The target was a copper-binding protein of the plastocyanin/azurin family, from Pseudomonadota. The site was a patch of strands and neighbouring loops where aromatic and charged side chains lie close together, and the binder was an antibody Fv.

Target sequence: MLNKSITIFIAFLLSLSASANEMANVSIKKFEFIPKEITVKKGTKIRWTNNEKRQYHNVWFEEQGVPEPDYFFPEEYFEMEFNEVGTFPYRCGPHPKMTGVVIVTD

Starting Fv: VH: EVQLVESGGGLVQPGGSLRLSCAASGFTEGGGRMNWVRQAPGKGLEWVANIYGSESTTYYVDSVRGRFTISRDNAKNSLYLQMNSLRAEDTAVYYCARIERGIIYGETTEKTYWGQGTLVTVSS VL: DIQMTQSPSTLSASVGDRVTITCRASQSGISRVAWYQQKPRKAPKLLIYKASTLQSGVPSRFSGSGSGTEFTLTISSLQPDDFATYYCQQSNIEGITFGGGTKVEIK

Computed backbone of the complex, before any changes:
């Protein structure tokens, strides 16, 4: 049943009419999110691209109460639109020391 | 429209060499892992090799390691398989395949693309 | 290398039957399991990915389930178009492994 995984993600999807076309990028390599902290305007899409050679990762906003998302392999990506102002810490599920923060402003 | 078109198959004697090509068109995103998959007559699918978009990271099934070389030219959107020291068991239709994956809002998306294959026959 | 052992190798069924095909992985912890349908002289067609996600355009009579080492493709009510060979597939960072295939034939 997918309805519980939707709580935060549906809120972002339901806001698809927000600012379109703005994309920010976070690179994943050497078990790090680069940049570790990223500040974006409300409505920005962020793409995390896995730039490792041999390691899968995920991007888990665990403090938001969402289920751990699927892993993505080298040269694959995870993408999310941010439509609420706030500070959103996240981590890789299997690598708890691998952390990052999205800061969303007006 | 996305297309993958294989070429270079044919009849070759054991011990011989053959080079397969796969022309890719219609893709909007560069990079991505490309694969060769083969199917011997009347048999199942067998993955052969892949190469990452970086052009340098490759993997092979054990039965072809040291004999086959996968390569790609991203500027030409082309994938290649150099097959040396061919054996009768290498007889198969060879498919070029690409699997694109992303996670959008926590949901995995997957698109697969296959060519129609090119026949390699290794026979005396 | 991860091996995928698919069963049965051949299955005879009638239109309307419920069909179940099983694939067992030699290692646990795989999550990227796909199911393909292949008809003679055609490239494989993706039906299911991530074990249970139905590909766009695939009829809802197809479903996938499983985790760990055992994965299942189910056709809830077999149709004439479904007589084909089915393959499970796992993928990881290094490569892909297909099951041996299941030919679904008219009973």
């Amino acid at each position: 049943m997918l309805n519980k995984s939707i709580t935060i993600f549906i809120a972002f999807l339901l806001s698809l009419s927000a600012s379109a076309n703005e994309m920010a990028n976070v690179s994943i390599k050497k078990f790090e999110f680069i940049p570790k902290e990223i500040t974006v305007k409300k409505g920005t899409k962020i793409r995390w691209t896995n730039n490792e050679k041999r390691q899968y990762h995920n991007v888990w906003f665990e403090e938001q109460g969402v289920p751990e998302p699927d892993y993505f392999f080298p040269e694959e990506y995870f993408e999310m639109e941010f439509n609420e102002v706030g500070t959103f810490p996240y981590r890789c599920g299997p690598h708890p020391k691998m952390t990052g923060v999205v800061i969303v402003t007006d | 429209e996305v297309q993958l078109v294989e070429s270079g198959g044919g009849l070759v004697q054991p011990g011989g060499s053959l080079r397969l090509s796969c022309a890719a068109s219609g893709f909007t995103e560069g990079g991505g892992r490309m694969n060769w998959v083969r199917q011997a007559p009347g048999k199942g699918l067998e993955w052969v090799a892949n190469i990452y978009g970086s052009e340098s990271t490759t993997y092979y099934v054990d039965s072809v390691r040291g004999r086959f070389t996968i390569s790609r030219d991203n500027a030409k959107n082309s994938l290649y398989l150099q097959m040396n020291s061919l054996r009768a068991e290498d007889t198969a239709v060879y498919y070029c395949a690409r699997i694109e994956r992303g996670i959008i809002y926590g949901e995995t998306t997957e698109k697969t693309y296959w060519g129609q294959g090119t026949l390699v026959t290794v026979s005396s | 290398d991860i091996q995928m052992t698919q069963s049965p190798s051949t299955l005879s069924a009638s239109v309307g039957d419920r069909v179940t095909i099983t694939c067992r992985a030699s290692q646990s912890g795989i999550s990227r399991v796909a199911w393909y349908q292949q008809k003679p002289r055609k490239a494989p067609k993706l039906l299911i990915y991530k074990a249970s996600t139905l590909q766009s355009g695939v009829p809802s009579r197809f479903s996938g389930s499983g985790s760990g080492t055992e994965f299942t493709l189910t056709i809830s009510s077999l149709q004439p178009d479904d007589f084909a060979t089915y393959y499970c597939q796992q993928s990881n960072i290094e490569g892909i492994t297909f099951g041996g295939g299941t030919k679904v034939e008219i009973k």

All structures and outcomes here, including every statement about binding, came from computation and were not measured. The prefixes H: and L: mark the antibody's heavy and light chains, each numbered sequentially, and residues without a prefix belong to the target.

In the starting model, CDR-H3 ran alongside the strand holding Tyr77 and Glu79, CDR-H2 met Pro74 and Glu75, and the light chain reached Arg54, Asp70 and Phe73. Each variant was built on the best design so far and compared with it.

The first substitution was L:p.Arg32Trp, in CDR-L1. The arginine had formed a salt bridge with Glu76, hydrogen-bonded to the Tyr71 backbone and rested against Phe73. The modelled interface deteriorated, and the variant was dropped. It could not be placed on the target with confidence, but a bulky, neutral indole was probably a poor replacement for a flexible cation beside a glutamate.

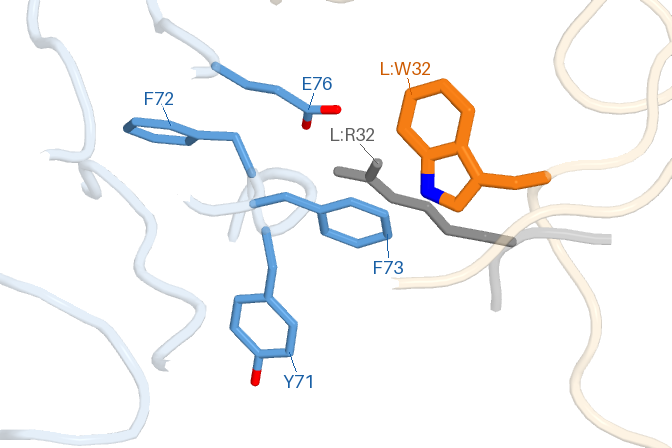
L:p.Arg32Trp near Tyr71, Phe73 and Glu76, with the old side chain in gray, the new one in orange and target residues in blue. The close-ups each come from a single predicted structure, whose polar contacts are dashed; the discussion ignores those that don't recur across predictions.

Next came H:p.Tyr52Arg with H:p.Ile103Leu. The CDR-H2 tyrosine had lain against Pro74 and Glu75, while the CDR-H3 isoleucine had touched Asp70, Phe72 and Phe78 and paired its backbone with Tyr77 and Glu79. The modelled interface deteriorated again. No reliable arrangement emerged, and either the loss of the ring or the altered branching might have been responsible.

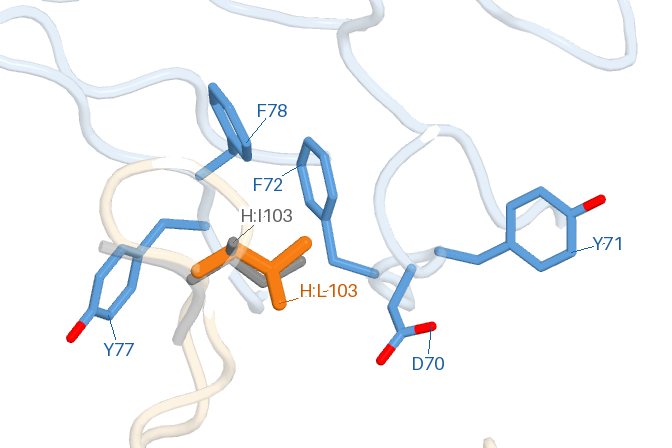
H:p.Ile103Leu with Asp70, Phe72, Tyr77 and Phe78.

Another variant combined H:p.Ile104Asn and L:p.Ile93Leu. The first isoleucine had only grazed Tyr77 and Glu79, and the second, in CDR-L3, had sat against Arg54, Phe73 and Pro74. The modelled interface was essentially unchanged, so neither substitution was kept. Asparagine stayed peripheral, while leucine retained the old partners and added Tyr56, suggesting that this patch accepted either aliphatic shape.

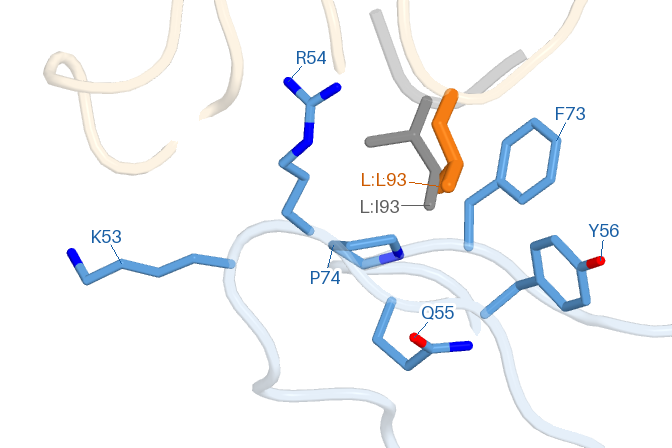
L:p.Ile93Leu with Arg54, Tyr56, Phe73 and Pro74.

H:p.Tyr105Leu replaced a CDR-H3 ring that had touched Phe9, Leu13, Met80 and Glu81, with a hydrogen bond to Glu81 and a backbone pairing with Glu79. This made little difference to the modelled interface, and the starting design stood. Leucine preserved only the backbone pairing, so the ring's many contacts had apparently contributed little.

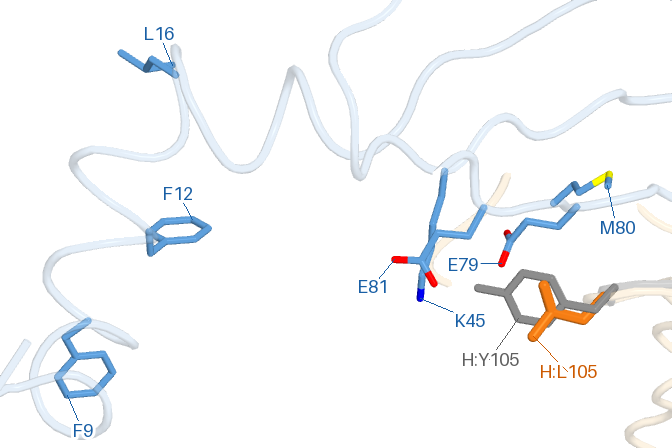
H:p.Tyr105Leu with Phe9, Glu79, Met80 and Glu81.

H:p.Gly102Gln was then paired with L:p.Arg32Gly. The CDR-H3 glycine had scarcely reached Tyr77, whereas the arginine had engaged Tyr71, Phe73 and Glu76. The modelled interface improved, making this the best design so far. Glutamine lay against Tyr77 and hydrogen-bonded to its backbone. L:Gly32 had no lasting contact, but H:Arg101 took up a bond to the Tyr71 backbone, and L:Ile30 met Tyr56 and Phe73. These additions may have outweighed the lost salt bridge, although the two substitutions could not be judged separately.

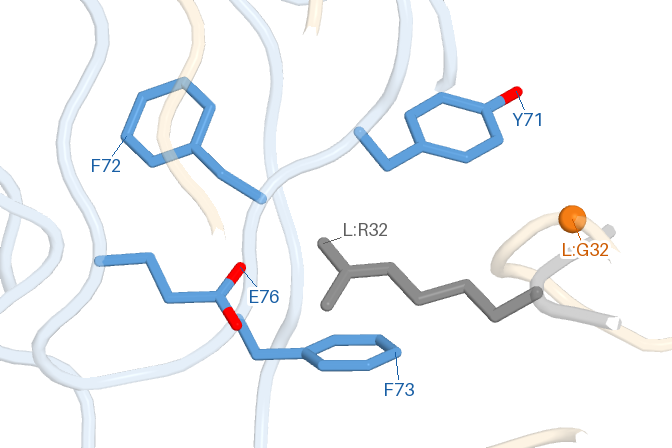
L:p.Arg32Gly near Tyr71, Phe72, Phe73 and Glu76.

H:p.Arg101Tyr altered the CDR-H3 arginine that now bonded to the Tyr71 backbone and leaned on Glu76 in a salt bridge. The modelled interface deteriorated sharply, and the arginine stayed. The variant had no trustworthy placement. With L:Arg32 already gone, it had probably lost the remaining positive partner for Glu76.

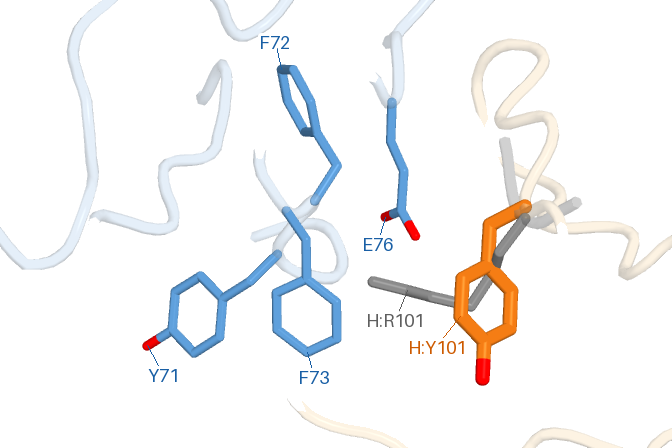
H:p.Arg101Tyr, laid onto the earlier design's pose, with Tyr71, Phe73 and Glu76.

L:p.Glu94Arg reversed a charge in CDR-L3, where the glutamate had formed a salt bridge with Arg54. The modelled interface held about level, and the substitution was not adopted. The new arginine found no stable partner. The bridge thus seemed dispensable, as ion pairs exposed to water often are.

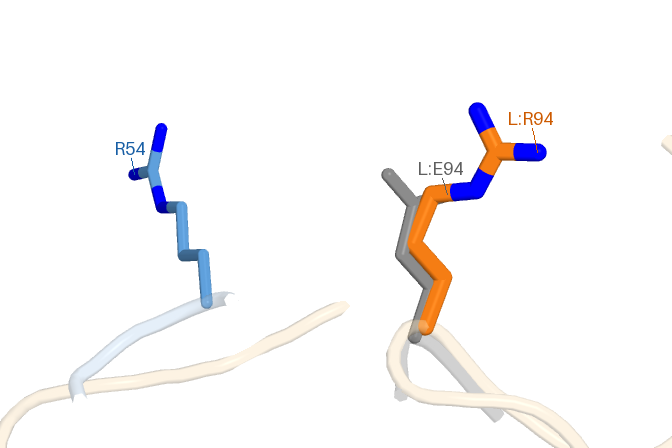
L:p.Glu94Arg near Arg54.

The next pair was H:p.Tyr105Ala and L:p.Ser31Met. The tyrosine had contacted Met80 and Glu81 besides its backbone pairing with Glu79, and the CDR-L1 serine had touched Phe73. Together they improved the modelled interface, and both were carried forward. Alanine kept the backbone pairing, methionine settled against Tyr71, and L:Ile93 reached Tyr56, while L:Ile30 left Tyr56 and Phe73. A flexible, nonpolar methionine plausibly suited this aromatic surface, but trimming the tyrosine may also have helped.

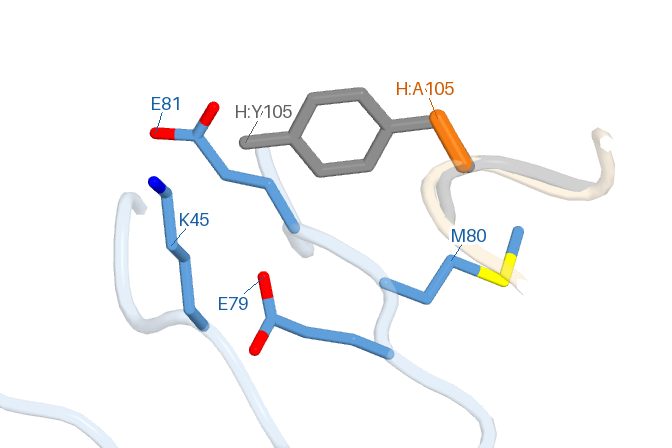
H:p.Tyr105Ala with Lys45, Glu79, Met80 and Glu81.

L:p.Gly32Arg returned the original residue to a position where glycine had held no persistent contact. The modelled interface improved, and this became the best design so far. The arginine again rested on Phe73 and bridged to Glu76. H:Arg101 exchanged Glu76 and the Tyr71 backbone for a salt bridge with Asp70, and L:Met31 gained Tyr56. The likely benefit was that each acid now had its own arginine. In hindsight, the earlier gain may have come despite the glycine.

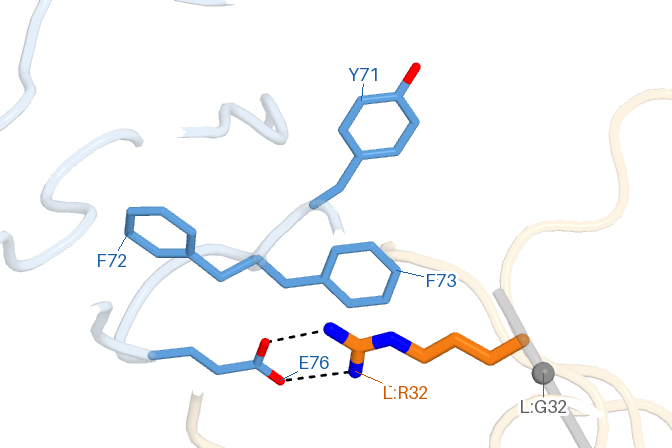
L:p.Gly32Arg with Tyr71, Phe72, Phe73 and Glu76.

H:p.Glu100Asp shortened a CDR-H3 acid that had made no steady contact with the target. The modelled interface barely moved, and glutamate was retained. Aspartate was equally uninvolved, as might be expected of a conservative change away from the contact surface.

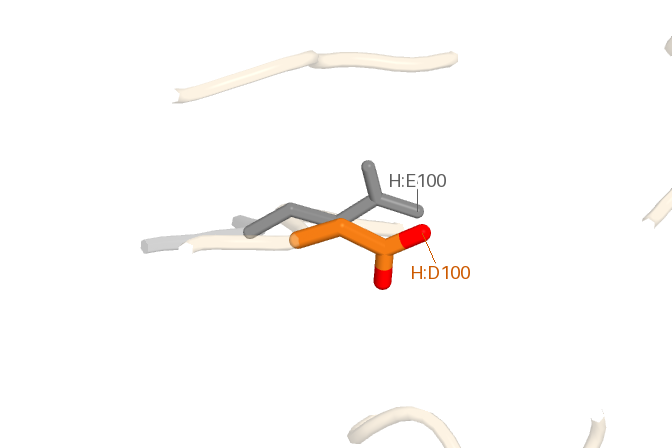
H:p.Glu100Asp, with no target residue close enough to be drawn.

The same H:p.Glu100Asp was then combined with H:p.Tyr59Arg in CDR-H2. The glutamate had been out of contact, and the tyrosine by now only brushed Arg54. A large deterioration of the modelled interface followed, and the pair was discarded. The new arginine put positive charge close to Arg54, and L:Ile93 lost Tyr56. Since the aspartate alone had been neutral, H:Arg59 was the likely cause, probably through repulsion.

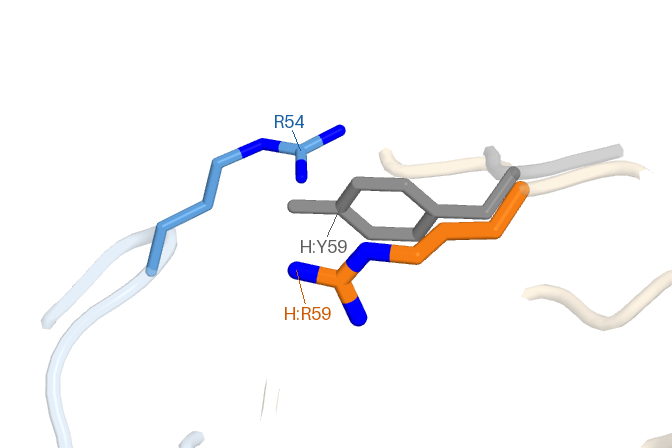
H:p.Tyr59Arg near Arg54.

H:p.Tyr52Ile was tried with H:p.Tyr59Arg, replacing the ring against Pro74 and Glu75 and the one skimming Arg54. The modelled interface deteriorated. Isoleucine kept both contacts, but the arginine pressed against the like-charged Arg54, and L:Ile93 again lost Tyr56. New salt bridges, from H:Glu55 to Lys29 and Lys53 and from H:Arg72 to Glu75, evidently did not make up the difference.

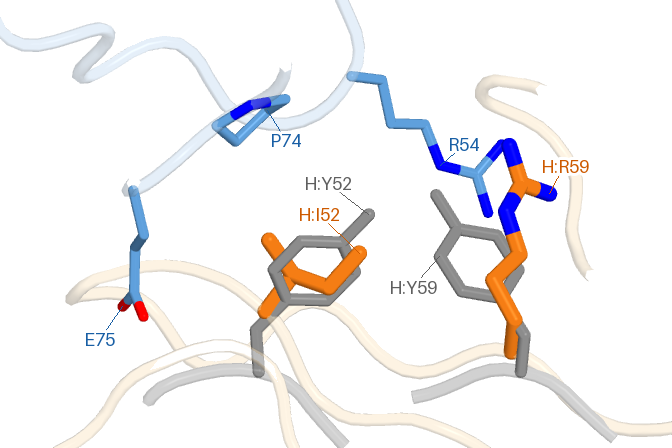
H:p.Tyr52Ile and H:p.Tyr59Arg with Arg54, Pro74 and Glu75.

Within CDR-H3, H:p.Ile104Leu accompanied H:p.Thr108Ile. The isoleucine had by then been resting on Tyr77, and the threonine had hydrogen-bonded to Asp70. The modelled interface deteriorated markedly. Leucine touched Glu79 instead, and H:Ile108 set a nonpolar group against Asp70. L:Met31 lost its aromatic partners, although L:Ile30 picked up Tyr56 and Tyr71 and H:Arg101 bridged to Glu76. Depriving a carboxylate of its hydroxyl partner was a plausible cost, though it was not tested alone.

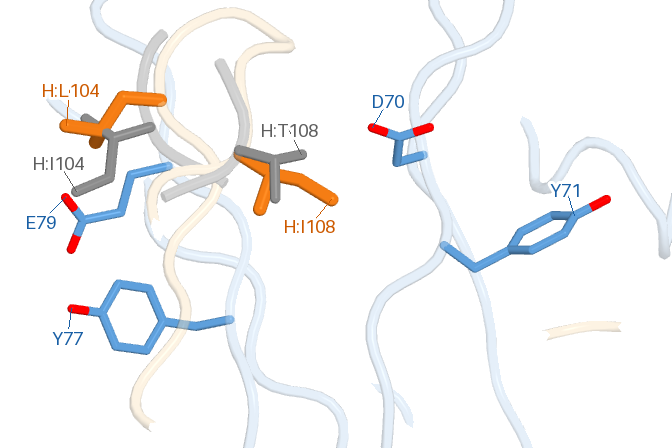
H:p.Ile104Leu and H:p.Thr108Ile with Asp70, Tyr71, Tyr77 and Glu79.

Another variant joined H:p.Tyr59Arg to L:p.Val33Leu. The tyrosine had lightly touched Arg54, and the CDR-L1 valine had stayed clear of the target. The result was a steep deterioration of the modelled interface. Leucine made no contact, and the arginine once more sat near Arg54. H:Ser54 lost its backbone bond to Glu75, while H:Gly32 and H:Arg72 engaged that acid and H:Arg33 bonded to the Pro74 backbone. Repulsion was again a reasonable explanation, though an indirect effect of the leucine remained possible.

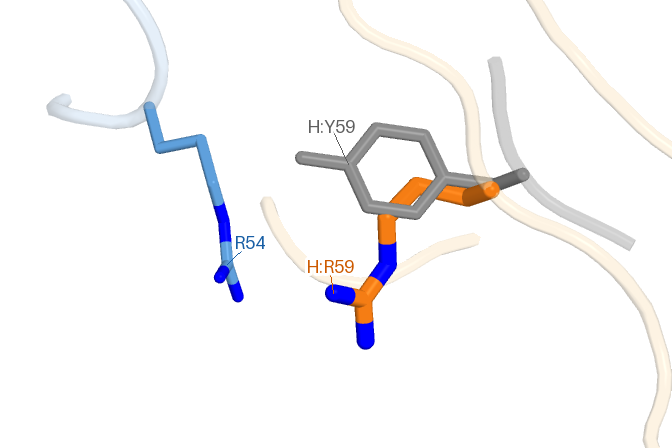
H:p.Tyr59Arg beside Arg54.

H:p.Gly53Arg came with L:p.Arg32Thr. The CDR-H2 glycine had bonded through its backbone to Glu75, and the arginine had held Phe73 and Glu76. The modelled interface deteriorated greatly. H:Arg53 kept the backbone bond without adding a salt bridge, and threonine fell out of contact. H:Arg101 swung from Asp70 back to Glu76 and Tyr71, while L:Met31 lost Tyr71 and ceded Tyr56 to L:Ile30. Undoing the two-arginine arrangement probably hurt, and replacing the flexible glycine may have added to the cost.

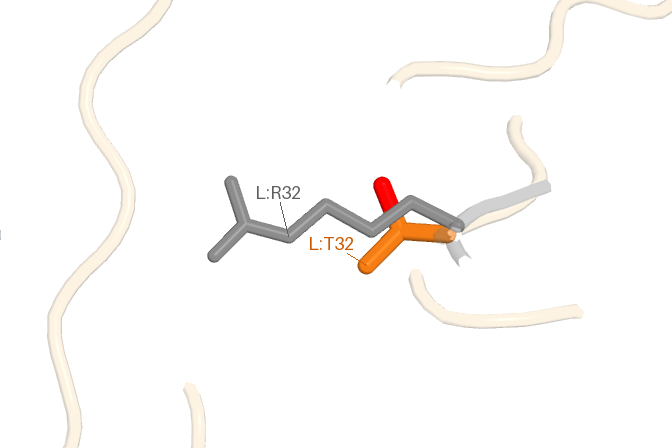
L:p.Arg32Thr, with the old binder laid onto the new pose and no target residue close enough to be drawn.

H:p.Ile103Thr was paired with L:p.Asn92Arg. The isoleucine had fitted against Asp70, Phe72 and Phe78 while pairing with the target strand, and the CDR-L3 asparagine had just reached Phe73. Here the modelled interface deteriorated. Threonine preserved the backbone bonds to Tyr77 and Glu79 but otherwise touched only Phe78, and the arginine remained marginal. The smaller, more polar threonine probably covered the phenylalanines less well, although the arginine's share was unknown.

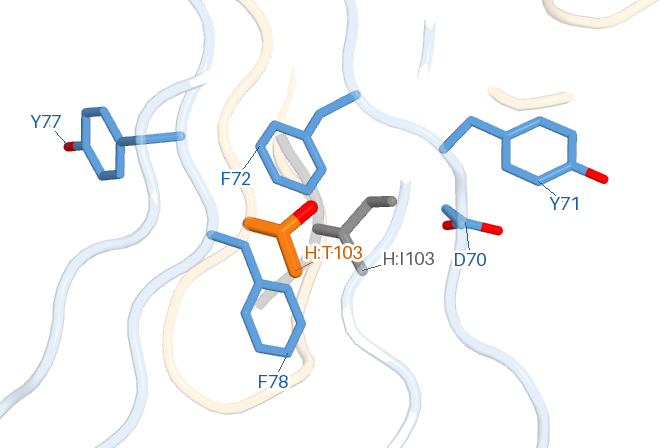
H:p.Ile103Thr with Asp70, Phe72, Tyr77 and Phe78.

H:p.Tyr59Leu and L:p.Met31Ile replaced the tyrosine at the edge of Arg54 and the methionine lying across Tyr56, Tyr71 and Phe73. The pair caused the modelled interface to deteriorate. Leucine still only grazed Arg54, while L:Ile31 lost the aromatic cluster and L:Ile30 took over Tyr56 and Tyr71. A shorter, branched side chain may have lacked methionine's reach, though the loss of the tyrosine could also have mattered.

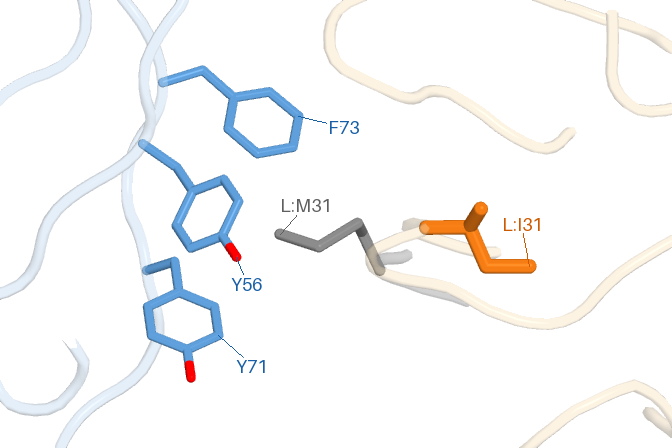
L:p.Met31Ile near Tyr56, Tyr71 and Phe73.

H:p.Tyr59Trp was combined with L:p.Glu94Ile. The tyrosine had made slight contact with Arg54, and the glutamate no longer had a steady partner. The modelled interface deteriorated severely. Tryptophan lay against Arg54, isoleucine touched nothing consistently, and H:Gly32 bonded to Glu75. Meanwhile H:Arg101 lost Asp70, and L:Met31 gave up Tyr56 and Tyr71 to L:Ile30. The larger ring may have shifted the whole Fv, but the local contacts did not explain so large a decline.

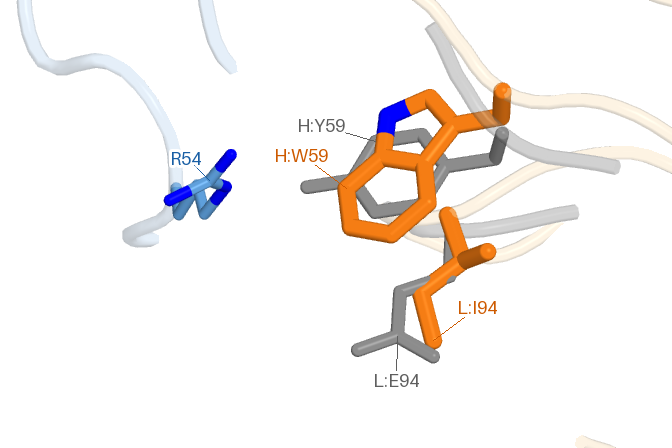
H:p.Tyr59Trp and L:p.Glu94Ile near Arg54.

The best design overall was therefore the one obtained by restoring L:Arg32. It differed from the start by H:p.Gly102Gln, H:p.Tyr105Ala and L:p.Ser31Met. Its modelled interface was much improved over the starting one, although the prediction carried only moderate confidence.

Final Fv: VH: EVQLVESGGGLVQPGGSLRLSCAASGFTEGGGRMNWVRQAPGKGLEWVANIYGSESTTYYVDSVRGRFTISRDNAKNSLYLQMNSLRAEDTAVYYCARIERQIIAGETTEKTYWGQGTLVTVSS VL: DIQMTQSPSTLSASVGDRVTITCRASQSGIMRVAWYQQKPRKAPKLLIYKASTLQSGVPSRFSGSGSGTEFTLTISSLQPDDFATYYCQQSNIEGITFGGGTKVEIK

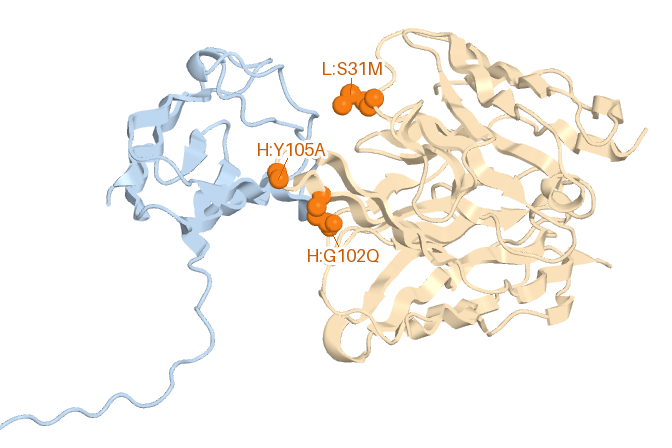
The whole final complex, with the target in pale blue, the binder in pale orange and the side chains that differ from the start as orange spheres.

For this target, the predictions favored a CDR-H3 paired backbone to backbone with Tyr77 and Glu79, with H:Ile103 covering Phe72 and Phe78, H:Gln102 and H:Ile104 against Tyr77, and no need for a large side chain at H:105. They favored positive charge at the acids, with L:Arg32 facing Glu76 and H:Arg101 and L:Lys50 facing Asp70, supported by the hydroxyl of H:Thr108. The aromatic patch of Tyr56, Tyr71 and Phe73 appeared to suit a long, flexible nonpolar residue at L:31 and an aliphatic one at L:93. In CDR-H2, H:Tyr52 lay on Pro74 and Glu75, with the backbone of H:Gly53 and H:Ser54 holding that glutamate.

The predictions argued against aromatic replacements for L:Arg32 or H:Arg101, and against positive charge at H:59 beside Arg54. More tentatively, because those substitutions came in pairs, they favored keeping tyrosine at H:59 and avoiding a smaller or differently branched residue at H:103, a shorter one at L:31 or a nonpolar one at H:108.